Client: This site on a bacterial methylated-DNA--protein-cysteine methyltransferase mixes charged and greasy helix side chains with glycine-rich loops. How does a nanobody satisfy both kinds of chemistry?

The target is: MTSSTLRVLTSPIGPIRIEVLDGRVRHVGIADGTEPATPTPAEHSGDAAVASVAVEQVQEYLDRRRTRFDLPLDLPGTPFQRSVWEVLQGIPYGETISYGELARRVGNPAAQRAVGGANRSNPIAIVVPCHRVIGADGGLGGYAFGVERKRWLLDLEQG

The starting nanobody is: QVQLVESGGGSVQAGGSLRLSCAASGYTSSISAMGWFRQAPGKEREGVAALRWASRITYYADSVKGRFTVSLDNAKNTVYLQMNSLKPEDTALYYCAASLKWTKKLLEPEKYDYWGQGTQVTVSA

Modelled complex:
């Protein structure tokens, strides 16, 4: 089966698109405008169940009722990208680390630009918390969905 | 660049109220937080109140909690400090400040990049 299950939920930072394939969440993104709704009655079995749980958990996070995610994830990428995304999952809610610290944790202290690139290429936003990586001076750096959304997520976790 | 202009200072008797305004201009979409700071003669500049620009989450020094309120009017890019139940010890030069960087510590002056020139608040007994 090559088709995925898509869900979209409304949020203060724009529609959040959640994509599930083969029983795992493989993409979460934040859109600028309208996203097409997934035809609901055609969805099936385990993917629909996972998608419903993912929507629930993301909504709970946005409402500050959840600080950790419990979802099956599929993180397709290079070995280096996956090592970065694994470190990201260990950054606690409400905390941040620097790009330099991210590089150190992946075992290559000299690789700040490379971990920044991998951080930005994270396919599963919010759930894999790439927004929790900022400059040592507090600079926001980049974020796939814009630094204003990164700032909003950081602020959300403080309140 | 961000420019900040404070207004609303003055003299008031203890128990009175004042409302300070801070108009922000320039690259205001880059602002992460705004803060109010004060400095009395012979003392260090201290944080009074701060607000996260996007989320509107507010922070207050213990000495002003319940008496001061910080707020933001997005349409005017203006932050207000409503000061009620003023005491002589609130007498100080009040500064507005803006940060373009993200930090947990919003009441520390060193976290702020842009500053206004200040407005005097004098509270008489």
């Amino acid at each position: 089966m090559t088709s995925s299950t898509l869900r979209v939920l409304t949020s203060p930072i724009g529609p959040i698109r959640i994509e599930v394939l083969d029983g795992r969440v493989r993409h979460v993104g934040i859109a600028d405008g309208t996203e097409p709704a997934t035809p609901t009655p055609a969805e099936h079995s385990g993917d629909a169940a996972v998608a419903s749980v993912a929507v629930e958990q993301v909504q709970e996070y946005l409402d500050r009722r959840r600080t950790r995610f419990d979802l099956p994830l599929d993180l397709p990428g290079t070995p280096f990208q996956r090592s970065v995304w694994e470190v990201l999952q260990g950054i606690p809610y409400g905390e941040t680390i620097s790009y330099g610290e991210l590089a150190r944790r992946v075992g290559n202290p000299a690789a700040q630009r490379a971990v920044g690139g991998a951080n930005r290429s994270n396919p599963i936003a919010i759930v894999v918390p790439c927004h929790r990586v900022i400059g040592a001076d507090g600079g926001l750096g980049g974020y796939a969905f814009g630094v204003e959304r990164k700032r909003w997520l950081l602020d959300l976790e403080q309140g | 660049q961000v420019q900040l202009v404070e207004s609303g200072g003055g003299s008031v008797q203890a128990g009175g109220s004042l409302r300070l305004s801070c108009a922000a201009s320039g690259y205001t979409s880059s602002i992460s937080a705004m803060g109010w700071f004060r400095q009395a003669p012979g003392k260090e500049r201290e944080g009074v109140a701060a607000l996260r620009w996007a989320s509107r989450i507010t922070y207050y020094a213990d000495s002003v909690k319940g008496r001061f309120t910080v707020s933001l009017d997005n349409a005017k890019n203006t932050v207000y400090l409503q000061m009620n139940s003023l005491k002589p010890e609130d007498t100080a030069l009040y500064y507005c400040a803006a940060s373009l960087k993200w930090t947990k510590k919003l009441l520390e002056p060193e976290k702020y990049d842009y500053w206004g020139q200040g407005t005097q608040v004098t509270v008489s007994a």

Consultant: Every structure and binding change here comes from computation, without laboratory measurement. Numbering is sequential along each chain, with no antibody scheme.

Initially, the binder's S32 in CDR1 hydrogen-bonds to target R151. In CDR2, R52 forms a salt bridge with target D155. In CDR3, W102 lies against target T96, L154 and Q158, while K104 pairs with target E95 and hydrogen-bonds to the G94 backbone.

Client: In the opening round, do R52E and K104Y make the nanobody bind more tightly?

Consultant: No, predicted binding is far weaker, and the model cannot place the binder reliably. Both substitutions remove a positive partner for a target acid, and glutamate may repel D155, but their effects cannot be separated.

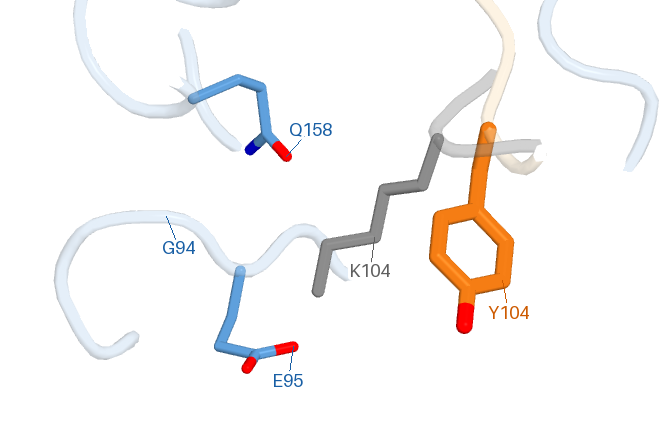
K104Y near target G94, E95 and Q158, laid onto the earlier pose, with the old side chain gray, the new orange and target residues blue. Each close-up shows one of several predicted models, with close polar atoms joined by dashes; a bond that most other predictions lack is treated as absent in the text.

Client: Is binding impaired by K104N?

Consultant: Yes, it is predicted to be, and the pose is uncertain. Asparagine is short and neutral, so it probably cannot replace lysine's pairing with target E95.

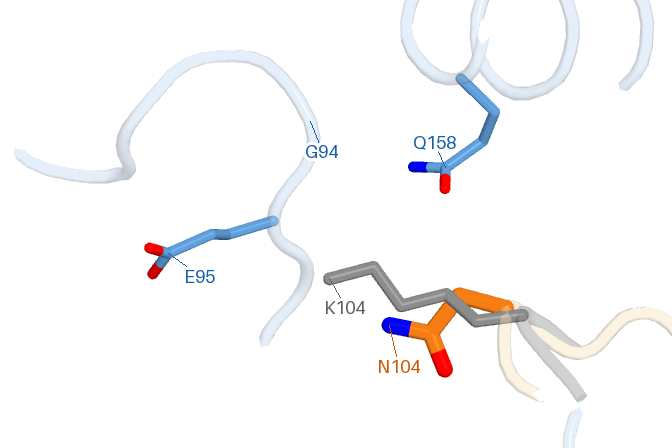
K104N near target G94, E95 and Q158.

Client: Do A54L and K104R make it a weaker binder?

Consultant: Yes, weaker in the prediction, again without a dependable pose. A54 in CDR2 only grazes target W152 and D155, and arginine keeps the charge at 104. Either larger side chain might fit poorly.

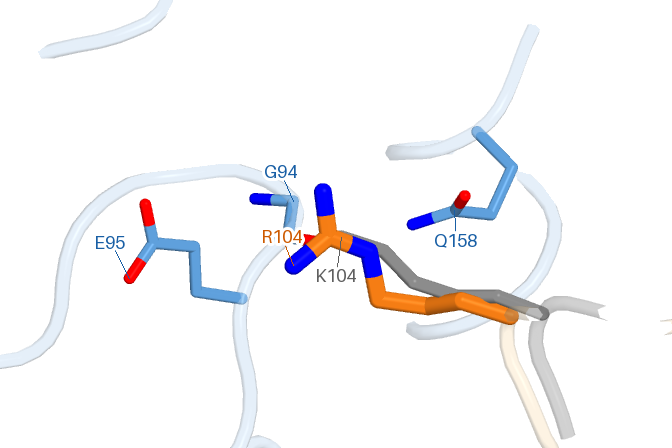
K104R near target G94, E95 and Q158.

Client: Does S55I, in CDR2, tighten binding?

Consultant: Yes, the model favors it, making this the best design so far. Serine rests only on target D155, whereas isoleucine also reaches W152 and L156. Covering those hydrophobic helix residues plausibly explains the gain.

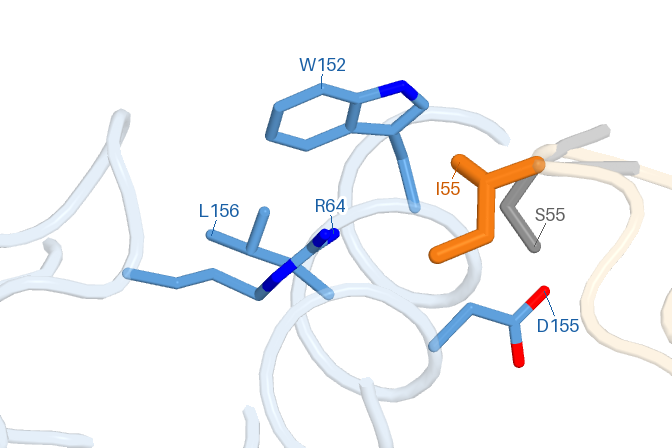
S55I near target W152, D155 and L156.

Client: Is binding impaired by adding S29V, I57L and K111W?

Consultant: Not at all; predicted binding is enhanced, and all three are carried forward. V29 in CDR1 skims target E148 as well as R151, and L57 in CDR2 keeps isoleucine's contacts with Q158 and G159. Where K111 had no stable contact, tryptophan settles against target D137, while the binder's K101 loses its salt bridge there. No single substitution can take the credit.

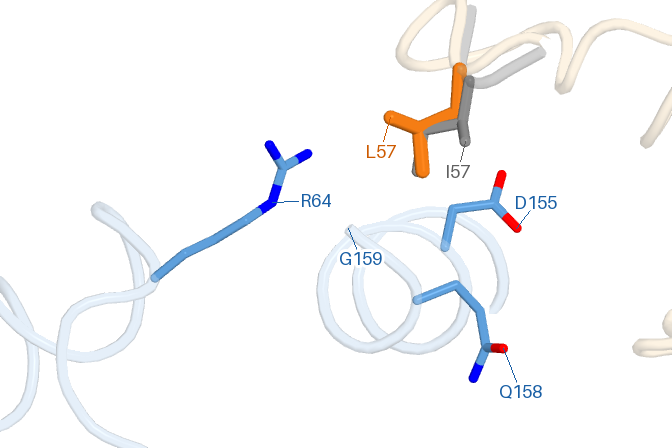
I57L near target Q158 and G159.

Client: Do A54F and K101R weaken the binder?

Consultant: Yes, computed binding falls. Phenylalanine lies against target R151, whereas alanine brushed W152 and D155. R101 in CDR3 keeps lysine's contact with target G138 and adds a hydrogen bond to the D137 backbone. These added contacts do not explain the loss.

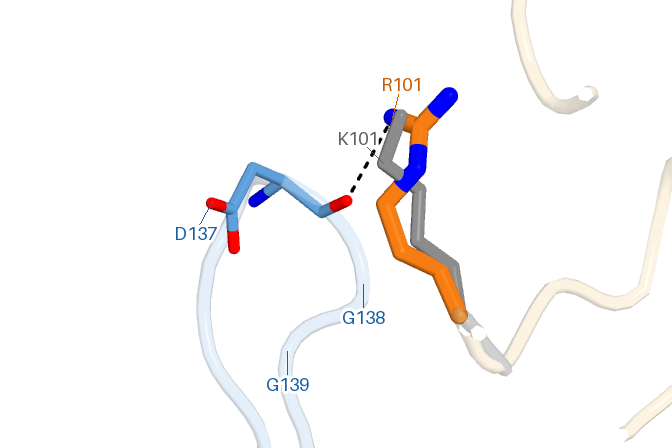
K101R near target D137, G138 and G139.

Client: Does L100I bind more tightly than the best design so far?

Consultant: No, predicted binding is essentially unchanged, so leucine stays. Both isomers at this CDR3 position scarcely reach target R151.

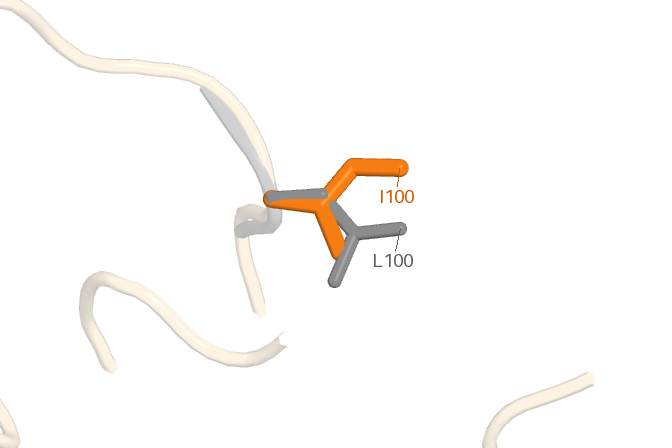
L100I, with no target residue close enough to draw.

Client: Is binding impaired by R52K?

Consultant: Yes, severely in the prediction, with no trustworthy pose. Lysine keeps the charge, so the salt bridge to target D155 probably depends on arginine's reach and flat guanidinium group, which can donate paired hydrogen bonds.

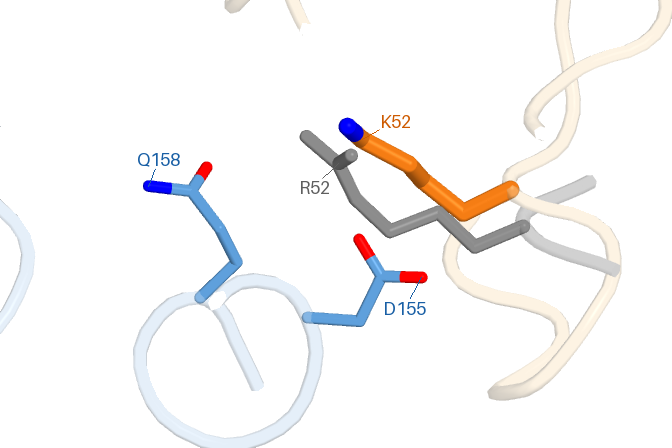
R52K near target D155 and Q158.

Client: Do L57F and W102Y make a weaker binder?

Consultant: Yes, far weaker by prediction, and its placement is unresolved. W102 nestles among target T96, I134, L140, L154 and Q158, hydrogen-bonding to D155 and, backbone to backbone, to G138. Tyrosine may fill that space poorly, though replacing L57 beside target Q158 and G159 could also contribute.

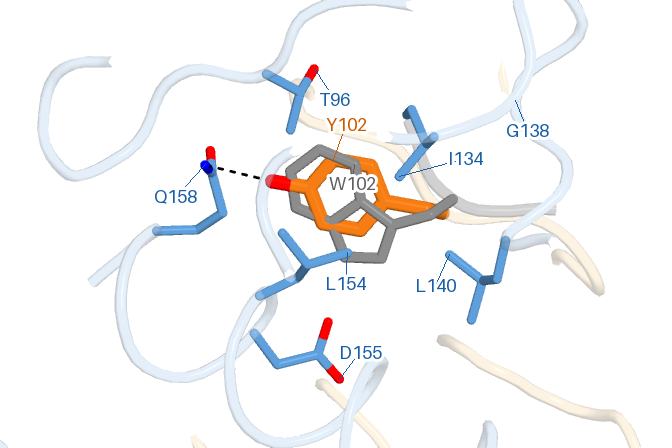
W102Y near target T96, I134, G138, L140, L154, D155 and Q158.

Client: Does K104R alone give tighter binding?

Consultant: No, modelled binding is weaker. In this design lysine only brushes target G94, E95 and Q158, as does arginine. The contacts leave the drop unexplained, but charge alone seems insufficient.

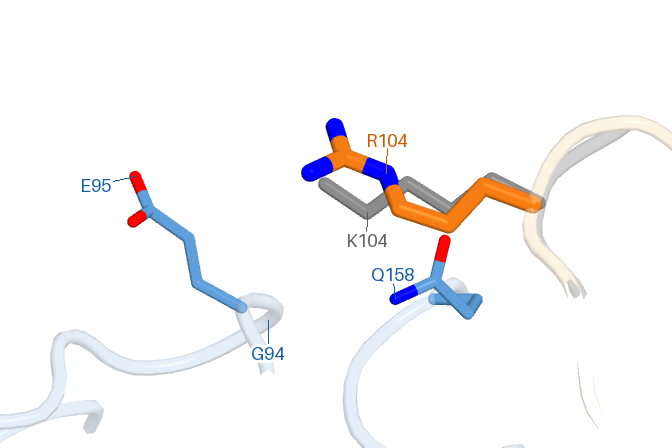
K104R near target G94, E95 and Q158.

Client: Is binding impaired by L57F with Y59F?

Consultant: Yes, the predicted loss is large. F57 keeps target Q158 and G159 and adds R64, while removing the hydroxyl at 59 in CDR2 ends a faint contact with Q158. The bulkier ring or the missing hydroxyl could be responsible.

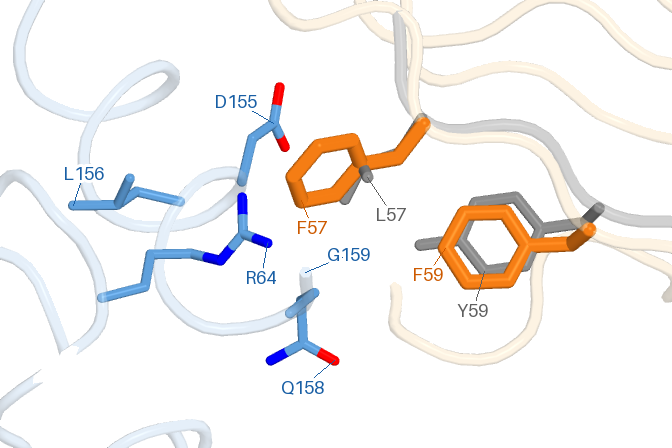
L57F and Y59F near target R64, Q158 and G159.

Client: Does S32D weaken the binder?

Consultant: Yes, greatly in the model, which finds no convincing pose. Serine hydrogen-bonds to target R151, and aspartate might seem a natural partner for arginine. However, target D155 is also nearby and may repel it.

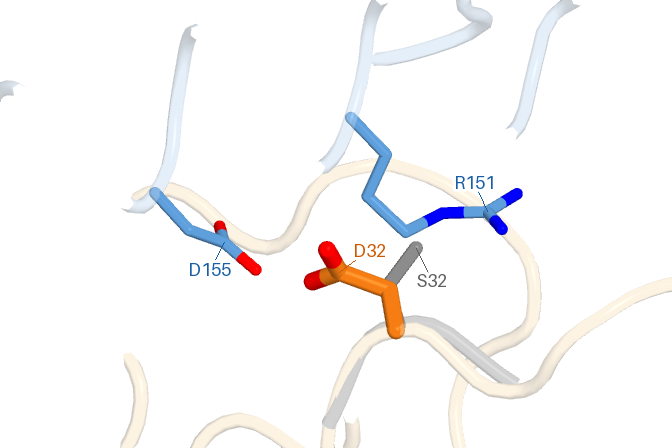
S32D, laid onto the earlier pose, near target R151 and D155.

Client: Do T103S and K104R tighten binding?

Consultant: No, it is expected to be much weaker. Neither residue at 103 holds a target contact, while R104 now hydrogen-bonds to the target's G94 backbone and leans on Q158. Those contacts do not explain the decline; losing threonine's branch might loosen CDR3.

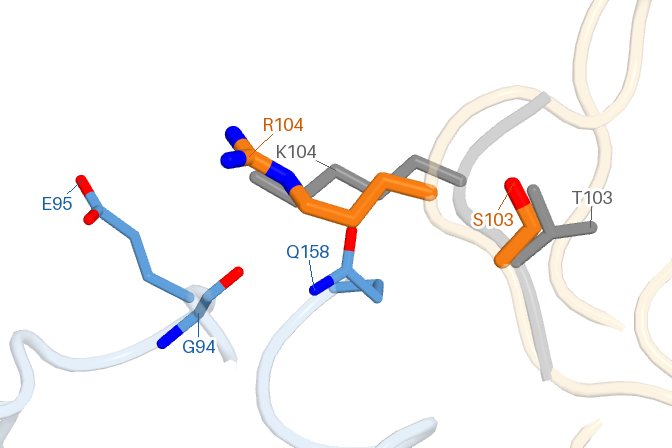
T103S and K104R near target G94, E95 and Q158.

Client: Is binding impaired by S32Y and L100G?

Consultant: Yes, heavily in the prediction. Tyrosine trades serine's hydrogen bond for contact with target L140 and R151, and the binder's I31 backbone gains a bond to R151. Glycine loses leucine's light touch on R151 and may make CDR3 too flexible. Either substitution could be costly.

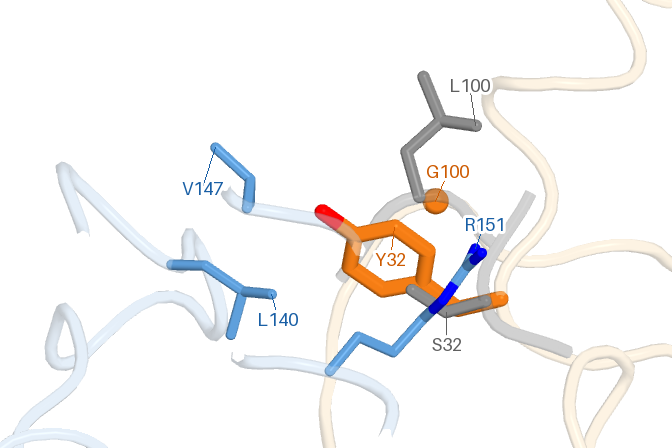
S32Y and L100G near target L140, V147 and R151.

Client: Do I31L and L57T make a weaker binder?

Consultant: Yes, the computed drop is large. Position 31 in CDR1 stays at the fringe of target R151, but the smaller, polar T57 loses Q158 and hardly reaches G159. That lost packing is the likelier cause, though it is not isolated.

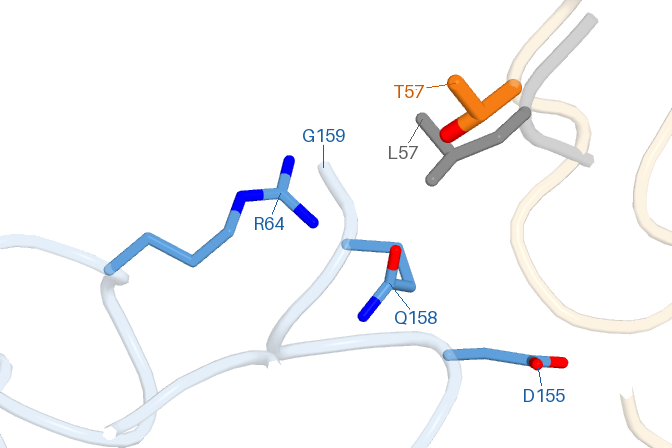
L57T near target Q158 and G159.

Client: Do L100V and K101R give tighter binding than the best design so far?

Consultant: Yes, predicted binding is tighter, and both are kept. Valine gives up a marginal contact with target R151, while arginine again retains G138 and bonds to the D137 backbone. That bond may help, but it also appeared in the weaker variant with A54F, so the accompanying substitution seems to matter.

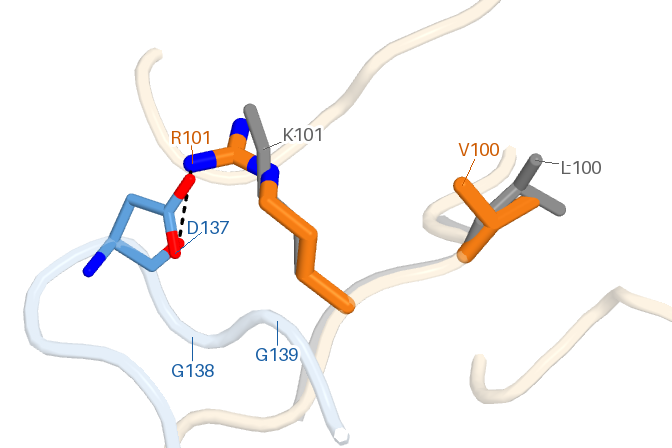
L100V and K101R near target D137, G138 and G139.

Client: Is binding impaired by S32G?

Consultant: Yes, according to the model. The hydrogen bond to target R151 disappears, and the binder's L57 leaves G159. New contacts from the binder's A54, I55 and R101 to target W152, L156 and R151, respectively, apparently do not compensate.

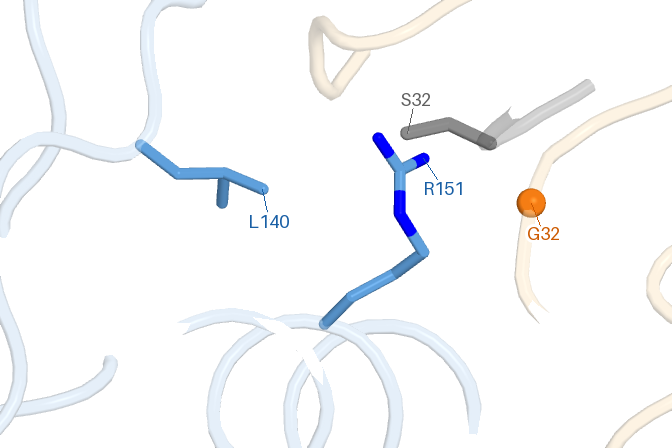
S32G near target L140 and R151.

Client: Do S30D, I55F and R101H weaken the binder?

Consultant: Yes, predicted binding is far weaker, with no reliable pose. They put an acid at CDR1's edge near target R151, a ring where isoleucine fits against W152 and D155, and a shorter side chain where arginine reaches D137. Any of these could contribute.

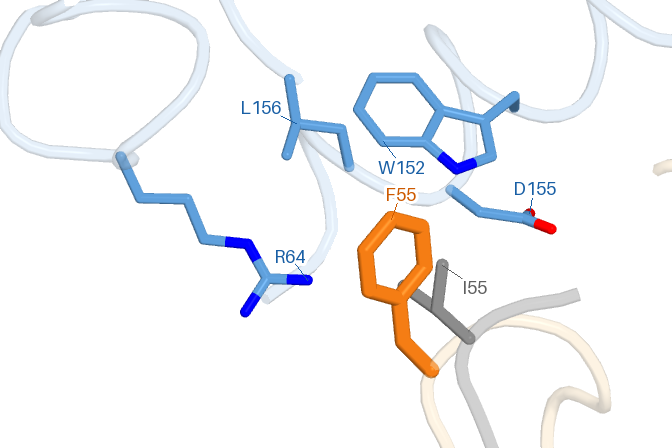
I55F near target W152, D155 and L156.

Client: Which design comes out best overall?

Consultant: The one carrying S29V, S55I, I57L, L100V, K101R and K111W. It is predicted to bind far better than the start, with a confidently modelled interface.

Its sequence is: QVQLVESGGGSVQAGGSLRLSCAASGYTVSISAMGWFRQAPGKEREGVAALRWAIRLTYYADSVKGRFTVSLDNAKNTVYLQMNSLKPEDTALYYCAASVRWTKKLLEPEWYDYWGQGTQVTVSA

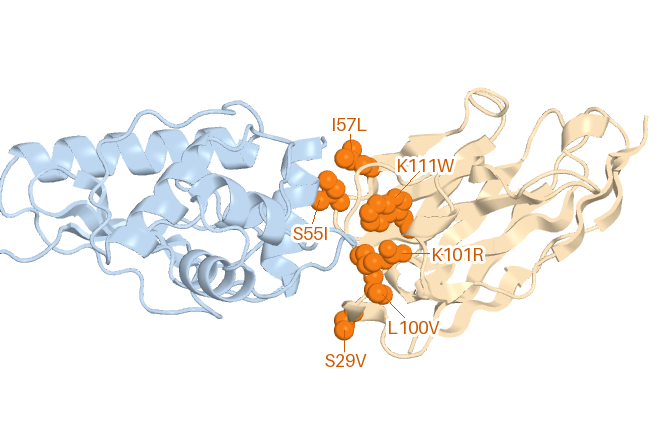
The final complex, with the target pale blue, the binder pale orange and side chains that differ from the start as orange spheres.

Client: What does this target want from a binder?

Consultant: The predictions favor precise polar partners around a hydrophobic center. On the binder, that means serine at 32 for target R151, arginine at 52 for D155 and lysine at 104 for E95, each supported by single substitutions. W102 makes the broadest contact, among target T96, I134, L140, L154 and Q158, although it is never changed alone.

They also favor branched aliphatic side chains in CDR2: isoleucine at 55 against target W152 and D155, and leucine at 57 against Q158 and G159. The binder's R101 and W111 meet the target's D137 loop, but are supported only in combinations.

The predictions argue against an acid or glycine at 32 and against treating lysine and arginine as interchangeable at 52 or 104. Aromatic replacements at 32, 54, 55 and 57 appear only in weaker combinations, so they call for caution even when they add contacts.